# Substitutions in a minibinder against a Bacteroidota DUF3892 domain-containing protein

Target, a DUF3892 domain-containing protein from Bacteroidota: MKHFYITAIKYSNDYTHISQVLIHSSNEKGRLNKGKICNKNQIIELLEKGSIIETANYDYEDGYWKIGANVGIVTVDSKKYLRSDPDSIESDNLGNLLLIDEIR

Starting minibinder: SRPYRQRQRFLQMIQNFIDQRLKRGKYDVEKLKILIGFALNLMDDEGVDKKVKKEIMDFLKEFLEALEKASTKEEKKAVYEKYKKLVEEKKKQ

Modelled complex:
Amino acid sequence: MKHFYITAIKYSNDYTHISQVLIHSSNEKGRLNKGKICNKNQIIELLEKGSIIETANYDYEDGYWKIGANVGIVTVDSKKYLRSDPDSIESDNLGNLLLIDEIR
Amino acid sequence: SRPYRQRQRFLQMIQNFIDQRLKRGKYDVEKLKILIGFALNLMDDEGVDKKVKKEIMDFLKEFLEALEKASTKEEKKAVYEKYKKLVEEKKKQ
């Protein structure tokens, strides 16, 4: 079982779905390794193989990563969506994350 | 120099953040707090020069303080526009 953390996202140009995420593994000290860019299908593949994926934001006042939410797959009409809430909504939603373009 | 390149990189990140927020018309305080955390963690992980780190963090904290004092969407937009100009000026230094 592998554990990953998403810290930023990028929407497709038409804003119809999440096209990319910035995803990290953790090291033995519980800190995040350098992130890499993955597309939506790579994230779905990780989840389907049993990985645990959560969102995270760094709290500068407390000096640690705060876990946001668990990331799951919702399937509607044979289409897969990335969701961090229990609702079955036909869209990708990982909560309040930075955009990859905001941190370039 | 390496410290100067680090400084310019993080000023560019701040500029990109402000530009994206102004483009989308979203001026909330919480997203700036999230950027500050991301930048601080990244600077620590990359071993950014201590004087550069202090300069970047001081700039971001001043921006946050100004934004927290703004009450309306229009006031918050004005803070983002002010700091857009300030980051552009800092990059020229």
């Amino acid at each position: 079982m592998k554990h990953f953390y998403i810290t930023a996202i990028k929407y497709s140009n038409d804003y119809t779905h999440i096209s990319q995420v910035l995803i990290h593994s953790s090291n033995e000290k519980g800190r995040l390794n350098k992130g890499k860019i993955c597309n939506k299908n790579q994230i779905i593949e990780l989840l389907e193989k049993g990985s645990i994926i959560e969102t995270a934001n760094y709290d500068y006042e407390d000096g640690y990563w705060k876990i946001g939410a668990n990331v799951g797959i919702v399937t509607v009409d044979s289409k897969k969506y990335l969701r961090s809430d229990p609702d079955s909504i036909e869209s990708d939603n990982l909560g309040n994350l930075l955009l990859i373009d905001e941190i370039r | 120099s390496r410290p100067y390149r680090q400084r310019q990189r993080f000023l560019q990140m701040i500029q990109n953040f402000i530009d994206q927020r102004l483009k989308r018309g979203k001026y909330d305080v919480e997203k700036l707090k999230i950027l500050i955390g991301f930048a601080l963690n990244l600077m620590d992980d990359e071993g950014v020069d201590k004087k550069v780190k202090k300069e970047i963090m001081d700039f971001l904290k001043e921006f946050l303080e100004a934004l927290e004092k703004a009450s309306t969407k229009e006031e918050k937009k004005a803070v983002y526009e002010k700091y857009k100009k300030l980051v552009e000026e800092k990059k020229k230094q």

All structures and outcomes here were computed, not measured, by predicting each complex and evaluating its interface.

## Helices 1 and 2, facing the target's aromatic residues and E102

The first mutant, G37→Q in binder helix 2, was strongly disfavored by the calculation. G37 had only grazed the target's Y58 and Y60, and with glutamine there the binder could not be placed reliably. A glycine can matter for the room it leaves, and this one probably let the helix lie close to the tyrosines. The starting design was kept.

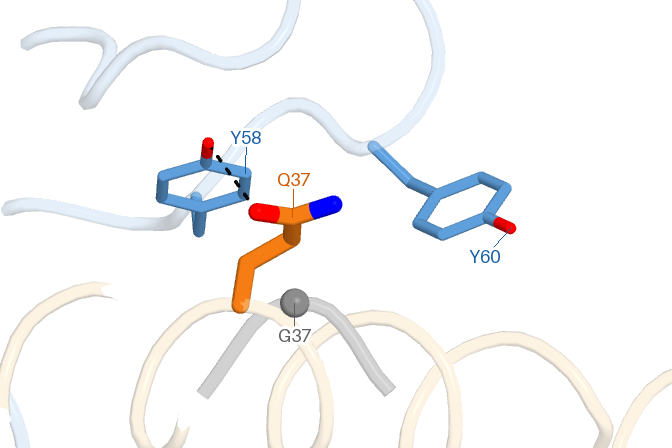
G37→Q beside the target's Y58 and Y60, with the old side chain in gray, the new one in orange and target residues in blue. Here and below, any dashes link polar atoms that lie close in one sampled model; the discussion ignores those that don't recur across predictions.

With R21→T in helix 1, the modelled interface deteriorated. R21 had formed a salt bridge with the target's E102, whereas the short, neutral threonine made no consistent contact. The binder's K31 picked up a salt bridge to E102 but lost its hydrogen bond to the target's N96. That rearrangement apparently did not make up for the arginine, and the substitution was dropped.

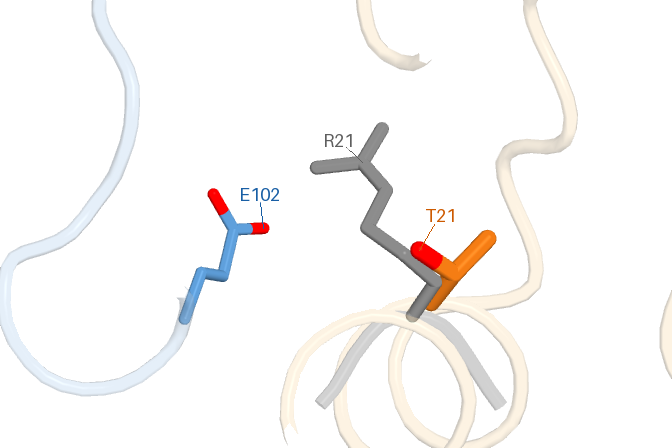
R21→T and the target's E102.

The calculation disfavored F38→V in helix 2. The phenylalanine had rested against a hydrophobic patch made of the target's L22, L98 and I103, while valine touched only the target's W65. Other contacts shifted too: the binder's K33 gained a salt bridge to the target's E61 and its N41 a hydrogen bond to W65, but its L40 and N41 lost their packing on the target's Y60 and Y58, respectively. Valine was probably too small to fill the patch, so F38 stayed.

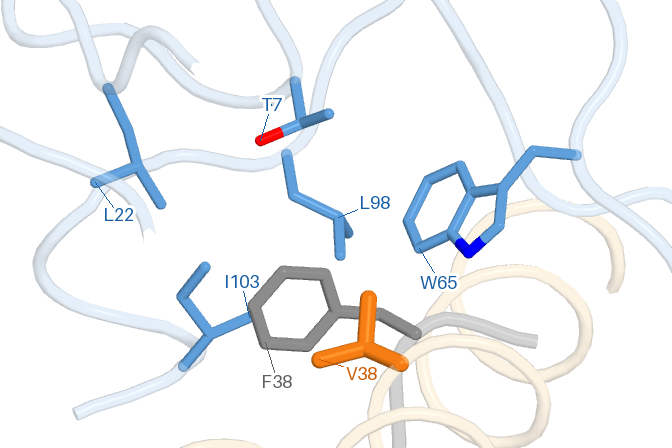
F38→V among the target's T7, L22, W65, L98 and I103.

I36→L, also in helix 2, made the modelled interface deteriorate and was discarded. Both isomers lay against the target's Y60, and the mutant even added packing between the binder's K31 and the target's N96 and a hydrogen bond from the binder's N41 to the target's W65. The contacts did not explain this result.

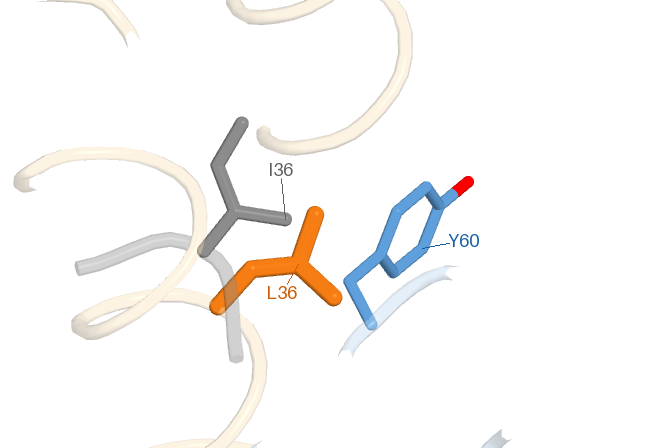
I36→L next to the target's Y60.

N41→E was heavily disfavored. In the starting design, this helix 2 asparagine sat against the target's Y58 and W65, but the mutant gave no trustworthy model of the complex. Glutamate is longer and negatively charged, and pressing a carboxylate against aromatic rings may have cost it water without supplying a good partner. N41 was retained.

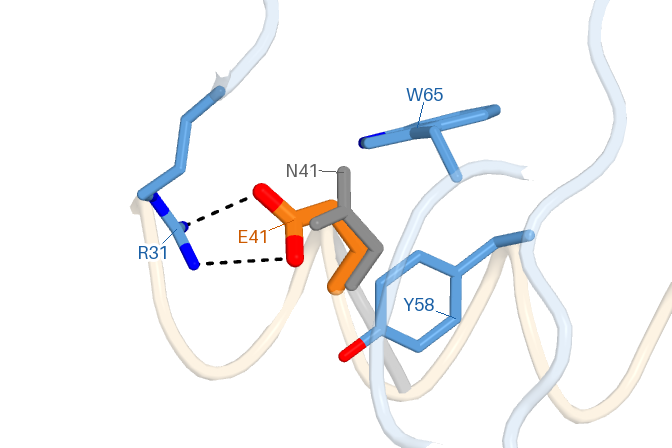
N41→E with the target's R31, Y58 and W65.

The modelled interface deteriorated sharply with G37→R. The glycine's light touch on the target's Y58 and Y60 again gave way to an uncertain binding mode. Arginine often stacks well on tyrosine, so its failure alongside glutamine suggested a shortage of space more than a wrong charge. The starting sequence remained the best design so far.

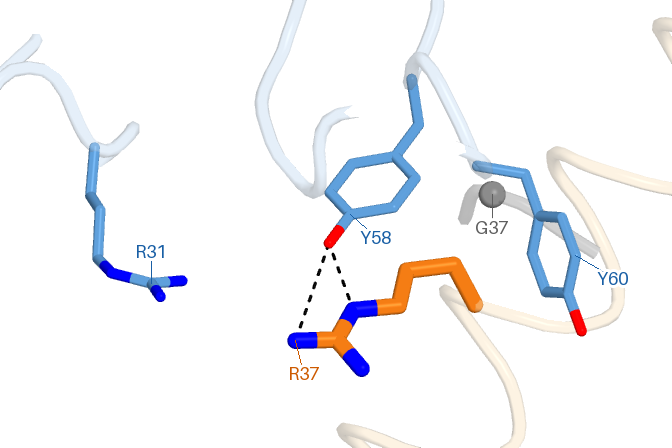
G37→R near the target's R31, Y58 and Y60.

## Binder positions 31 and 61

K31→M, near the start of helix 2, was favored by the calculation. The lysine had hydrogen-bonded to the target's N96 and the backbone of L97, and had packed against L98. Methionine gave up the hydrogen bonds and lay along all three residues, while the binder's L35 also came into contact with L98. A nonpolar chain plausibly suited this leucine-rich loop better than a charged one, whose hydrogen bonds must compete with water. This mutant became the best design so far.

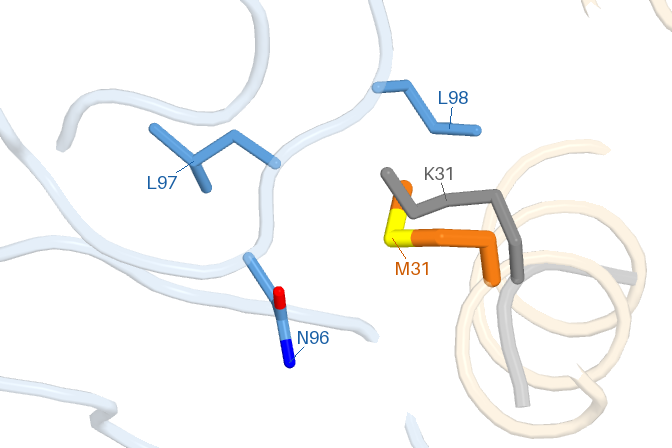
K31→M against the target's N96, L97 and L98.

The next mutant combined M31→I with K61→F, and the modelled interface improved. Isoleucine kept the contact with the target's L98 but lost those with N96 and L97. In binder helix 3, K61 had made no lasting contact, whereas F61 reached the target's Y60, already flanked by the binder's K33, I36 and L40. Extra aromatic packing was a reasonable explanation, but neither substitution was tested alone, so the credit could not be divided. Both were carried forward.

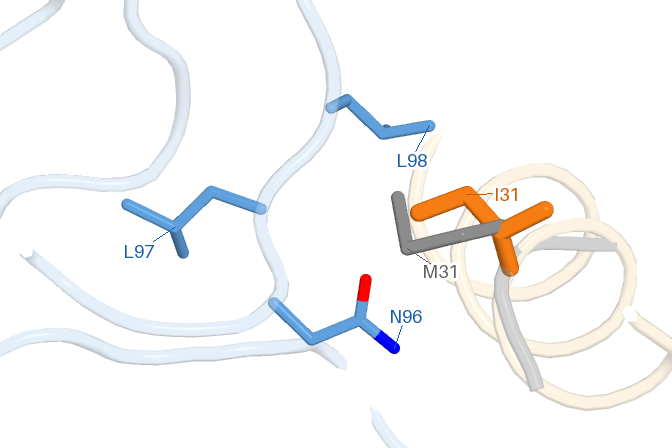
M31→I with the target's N96, L97 and L98.

## The middle of helix 2 and the helix 1 salt bridge

F38→Y left the modelled interface essentially unchanged. Tyrosine held on to the target's L98 and I103, though it lost phenylalanine's contact with L22. Taken with the valine mutant, this suggested that a large ring mattered here and that a hydroxyl was tolerated without adding anything. The best design so far kept F38.

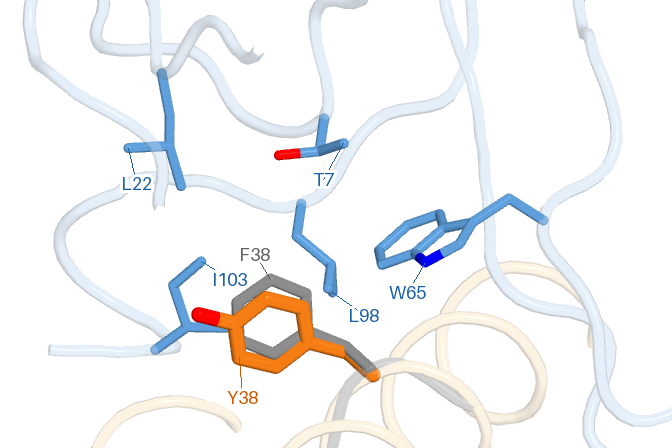
F38→Y surrounded by the target's T7, L22, W65, L98 and I103.

Together, L35→I and G37→A were strongly disfavored by the calculation. L35 had packed against the target's L98 and G37 had skimmed Y58 and Y60, but the double mutant had no dependable placement on the target. Given the other substitutions at position 37, even a methyl group may have been too much. However, the β-branched isoleucine could also have disturbed the helix or its fit to L98. Neither substitution was adopted.

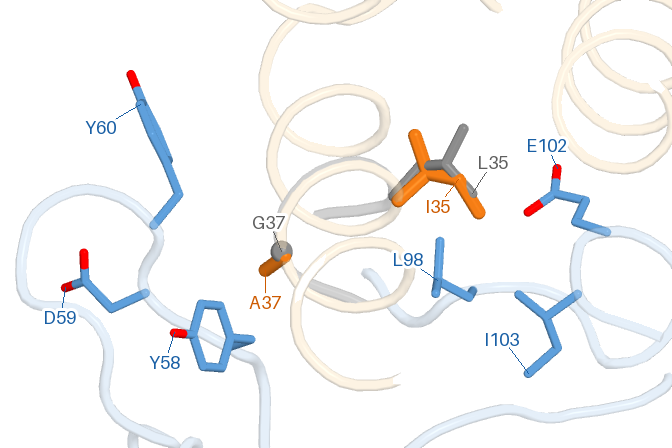
L35→I and G37→A with the target's Y58, D59, Y60, L98, E102 and I103.

Pairing R21→A with N41→E caused a large deterioration of the modelled interface. The arginine had bridged to the target's E102 and the asparagine had rested on Y58 and W65, and without them the prediction settled on no convincing complex. N41→E had already done this by itself, so the mutant revealed little about alanine at position 21, although alanine cannot form the salt bridge. The pair was rejected.

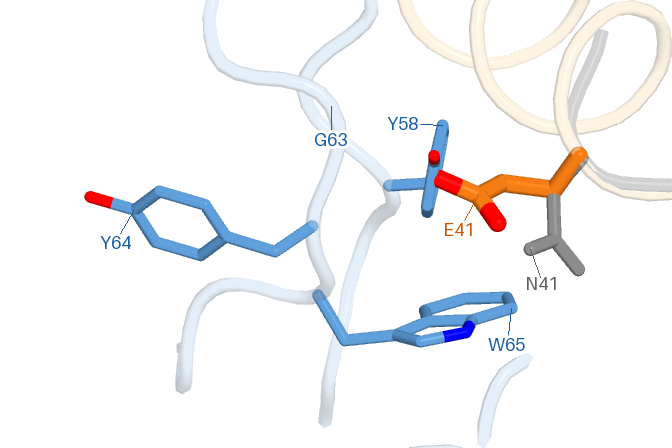
N41→E, with the mutant laid onto the earlier design's pose, beside the target's Y58, G63, Y64 and W65.

## Facing the target's C-terminal stretch

The calculation heavily disfavored N16→S combined with I31→L. In helix 1, N16 had touched the target's E102 and hydrogen-bonded to the backbone of R104, while I31 had packed on L98. The mutant's position on the target was too uncertain to read new contacts from. Serine may have been too short to reach that backbone, or leucine may have fitted differently from methionine and isoleucine, but the two effects could not be separated. N16 and I31 stayed.

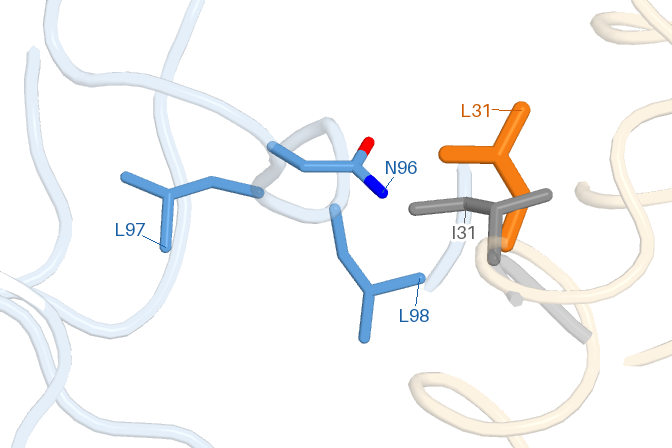
I31→L, with the mutant superimposed on the earlier design's pose, near the target's N96, L97 and L98.

With F17→N and I31→Y, the modelled interface deteriorated. F17 in helix 1 had covered the target's L98 and E102, and asparagine kept only E102. Y31 reached much further than isoleucine had, packing on the target's L97, L98 and E102 and hydrogen-bonding to E102 and the backbone of L99. Those additions did not make a better design overall. Losing the phenyl ring over L98 may have outweighed them, though tyrosine could have carried a cost of its own. Both substitutions were left behind.

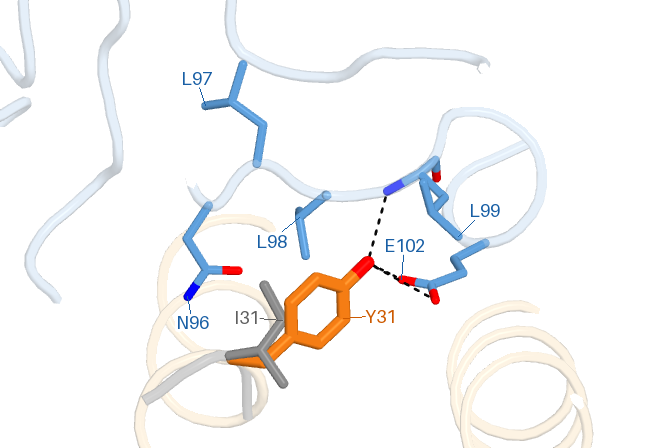
I31→Y alongside the target's N96, L97, L98, L99 and E102.

## The rim around the target's Y15 and N96

R24→L in helix 1 was neither favored nor disfavored to any clear degree. Arginine had lain against the target's Y15 and L99, which leucine only brushed. Since loosening those contacts made so little difference, they probably contributed little. The best design so far retained R24.

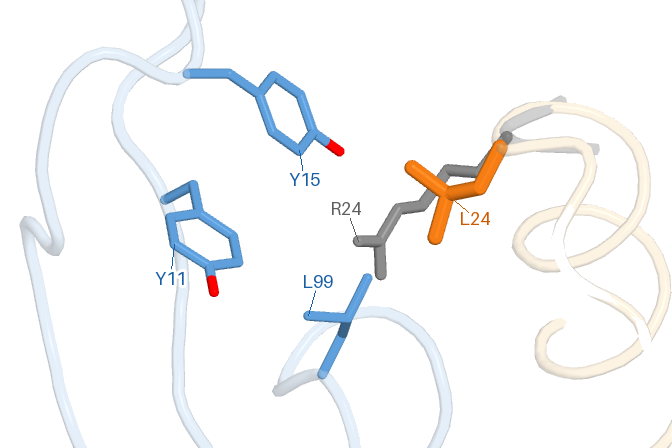
R24→L near the target's Y11, Y15 and L99.

The modelled interface stayed about the same with E30→D in helix 2. Both acidic side chains made only glancing contact with the target's N96. Shortening a peripheral residue while preserving its charge presumably changed little that the target could sense, and E30 was kept.

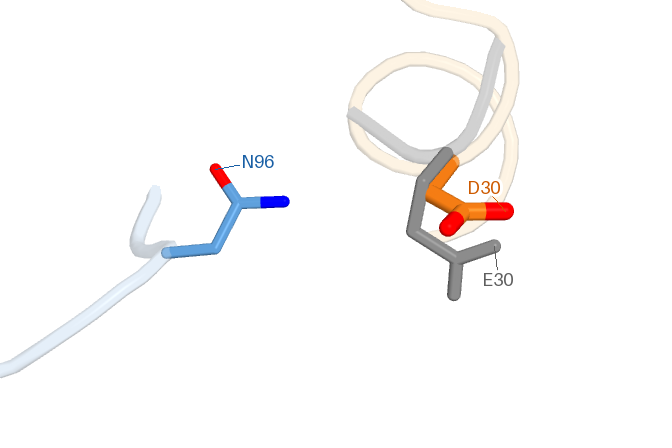
E30→D and the target's N96.

I34→K in helix 2 was favored by the calculation. Isoleucine had packed against the target's N57 and L98, and lysine kept both contacts while adding a hydrogen bond to the backbone of N96. Its methylene groups could apparently stand in for the hydrophobic side chain while its amine reached a carbonyl oxygen. The comparison with position 31, where replacing lysine had helped, showed how much the same residue's value depended on its location. This substitution was kept.

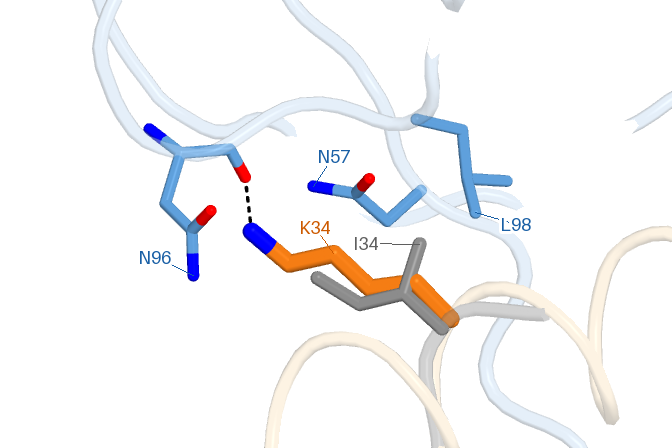
I34→K with the target's N57, N96 and L98.

## What this target wants from a binder

The best design overall differed from the start by K31→I, I34→K and K61→F. It was strongly favored over the starting design, and its interface was predicted with confidence.

Its sequence: SRPYRQRQRFLQMIQNFIDQRLKRGKYDVEILKKLIGFALNLMDDEGVDKKVKKEIMDFLFEFLEALEKASTKEEKKAVYEKYKKLVEEKKKQ

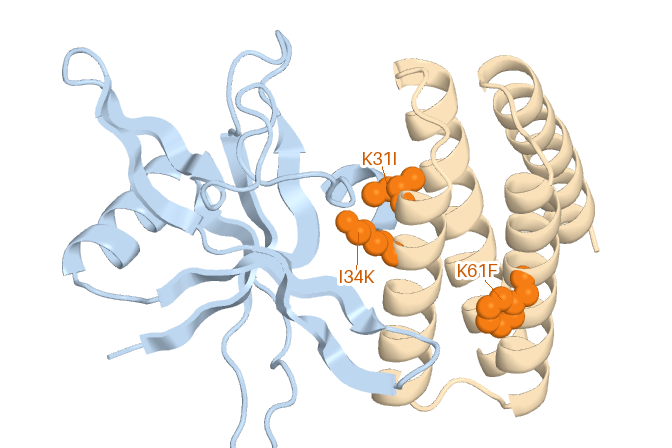
The whole final complex, with the target in pale blue, the binder in pale orange and the side chains that differ from the start as orange spheres.

The predictions favor hydrophobic cover for the target's L98 and its neighbors. In the final model, the binder's F17, I31, L35, F38 and the stem of K34 surrounded L98, with F38 also reaching L22 and I103, and M13 resting on I103. Position 38 appears to need an aromatic ring, either phenylalanine or tyrosine. At position 31, methionine was favored over lysine, and isoleucine did well in the company of F61.

At the target's Y58, Y60 and W65, the predictions favor a close approach by helix 2, with glycine at binder position 37, asparagine at 41 and isoleucine over leucine at 36. The binder's K33, L40 and F61 added packing around Y60.

Polar residues are favored where they can reach a definite partner, most clearly binder R21 with the target's E102 and binder K34 with the N96 backbone. The final model also linked binder N16 to the target's R104 backbone, binder D28 to the target's N96 and binder D45 to the target's R31, though none of these was tested alone. Binder positions 24 and 30 each tolerated the substitution tried.

The calculations argue against a long side chain at binder position 37 (and possibly any side chain), glutamate at 41, a small residue at 38 and loss of the salt bridge at 21. They also give no reason to chase contacts for their own sake, since some mutants gained hydrogen bonds and were still disfavored.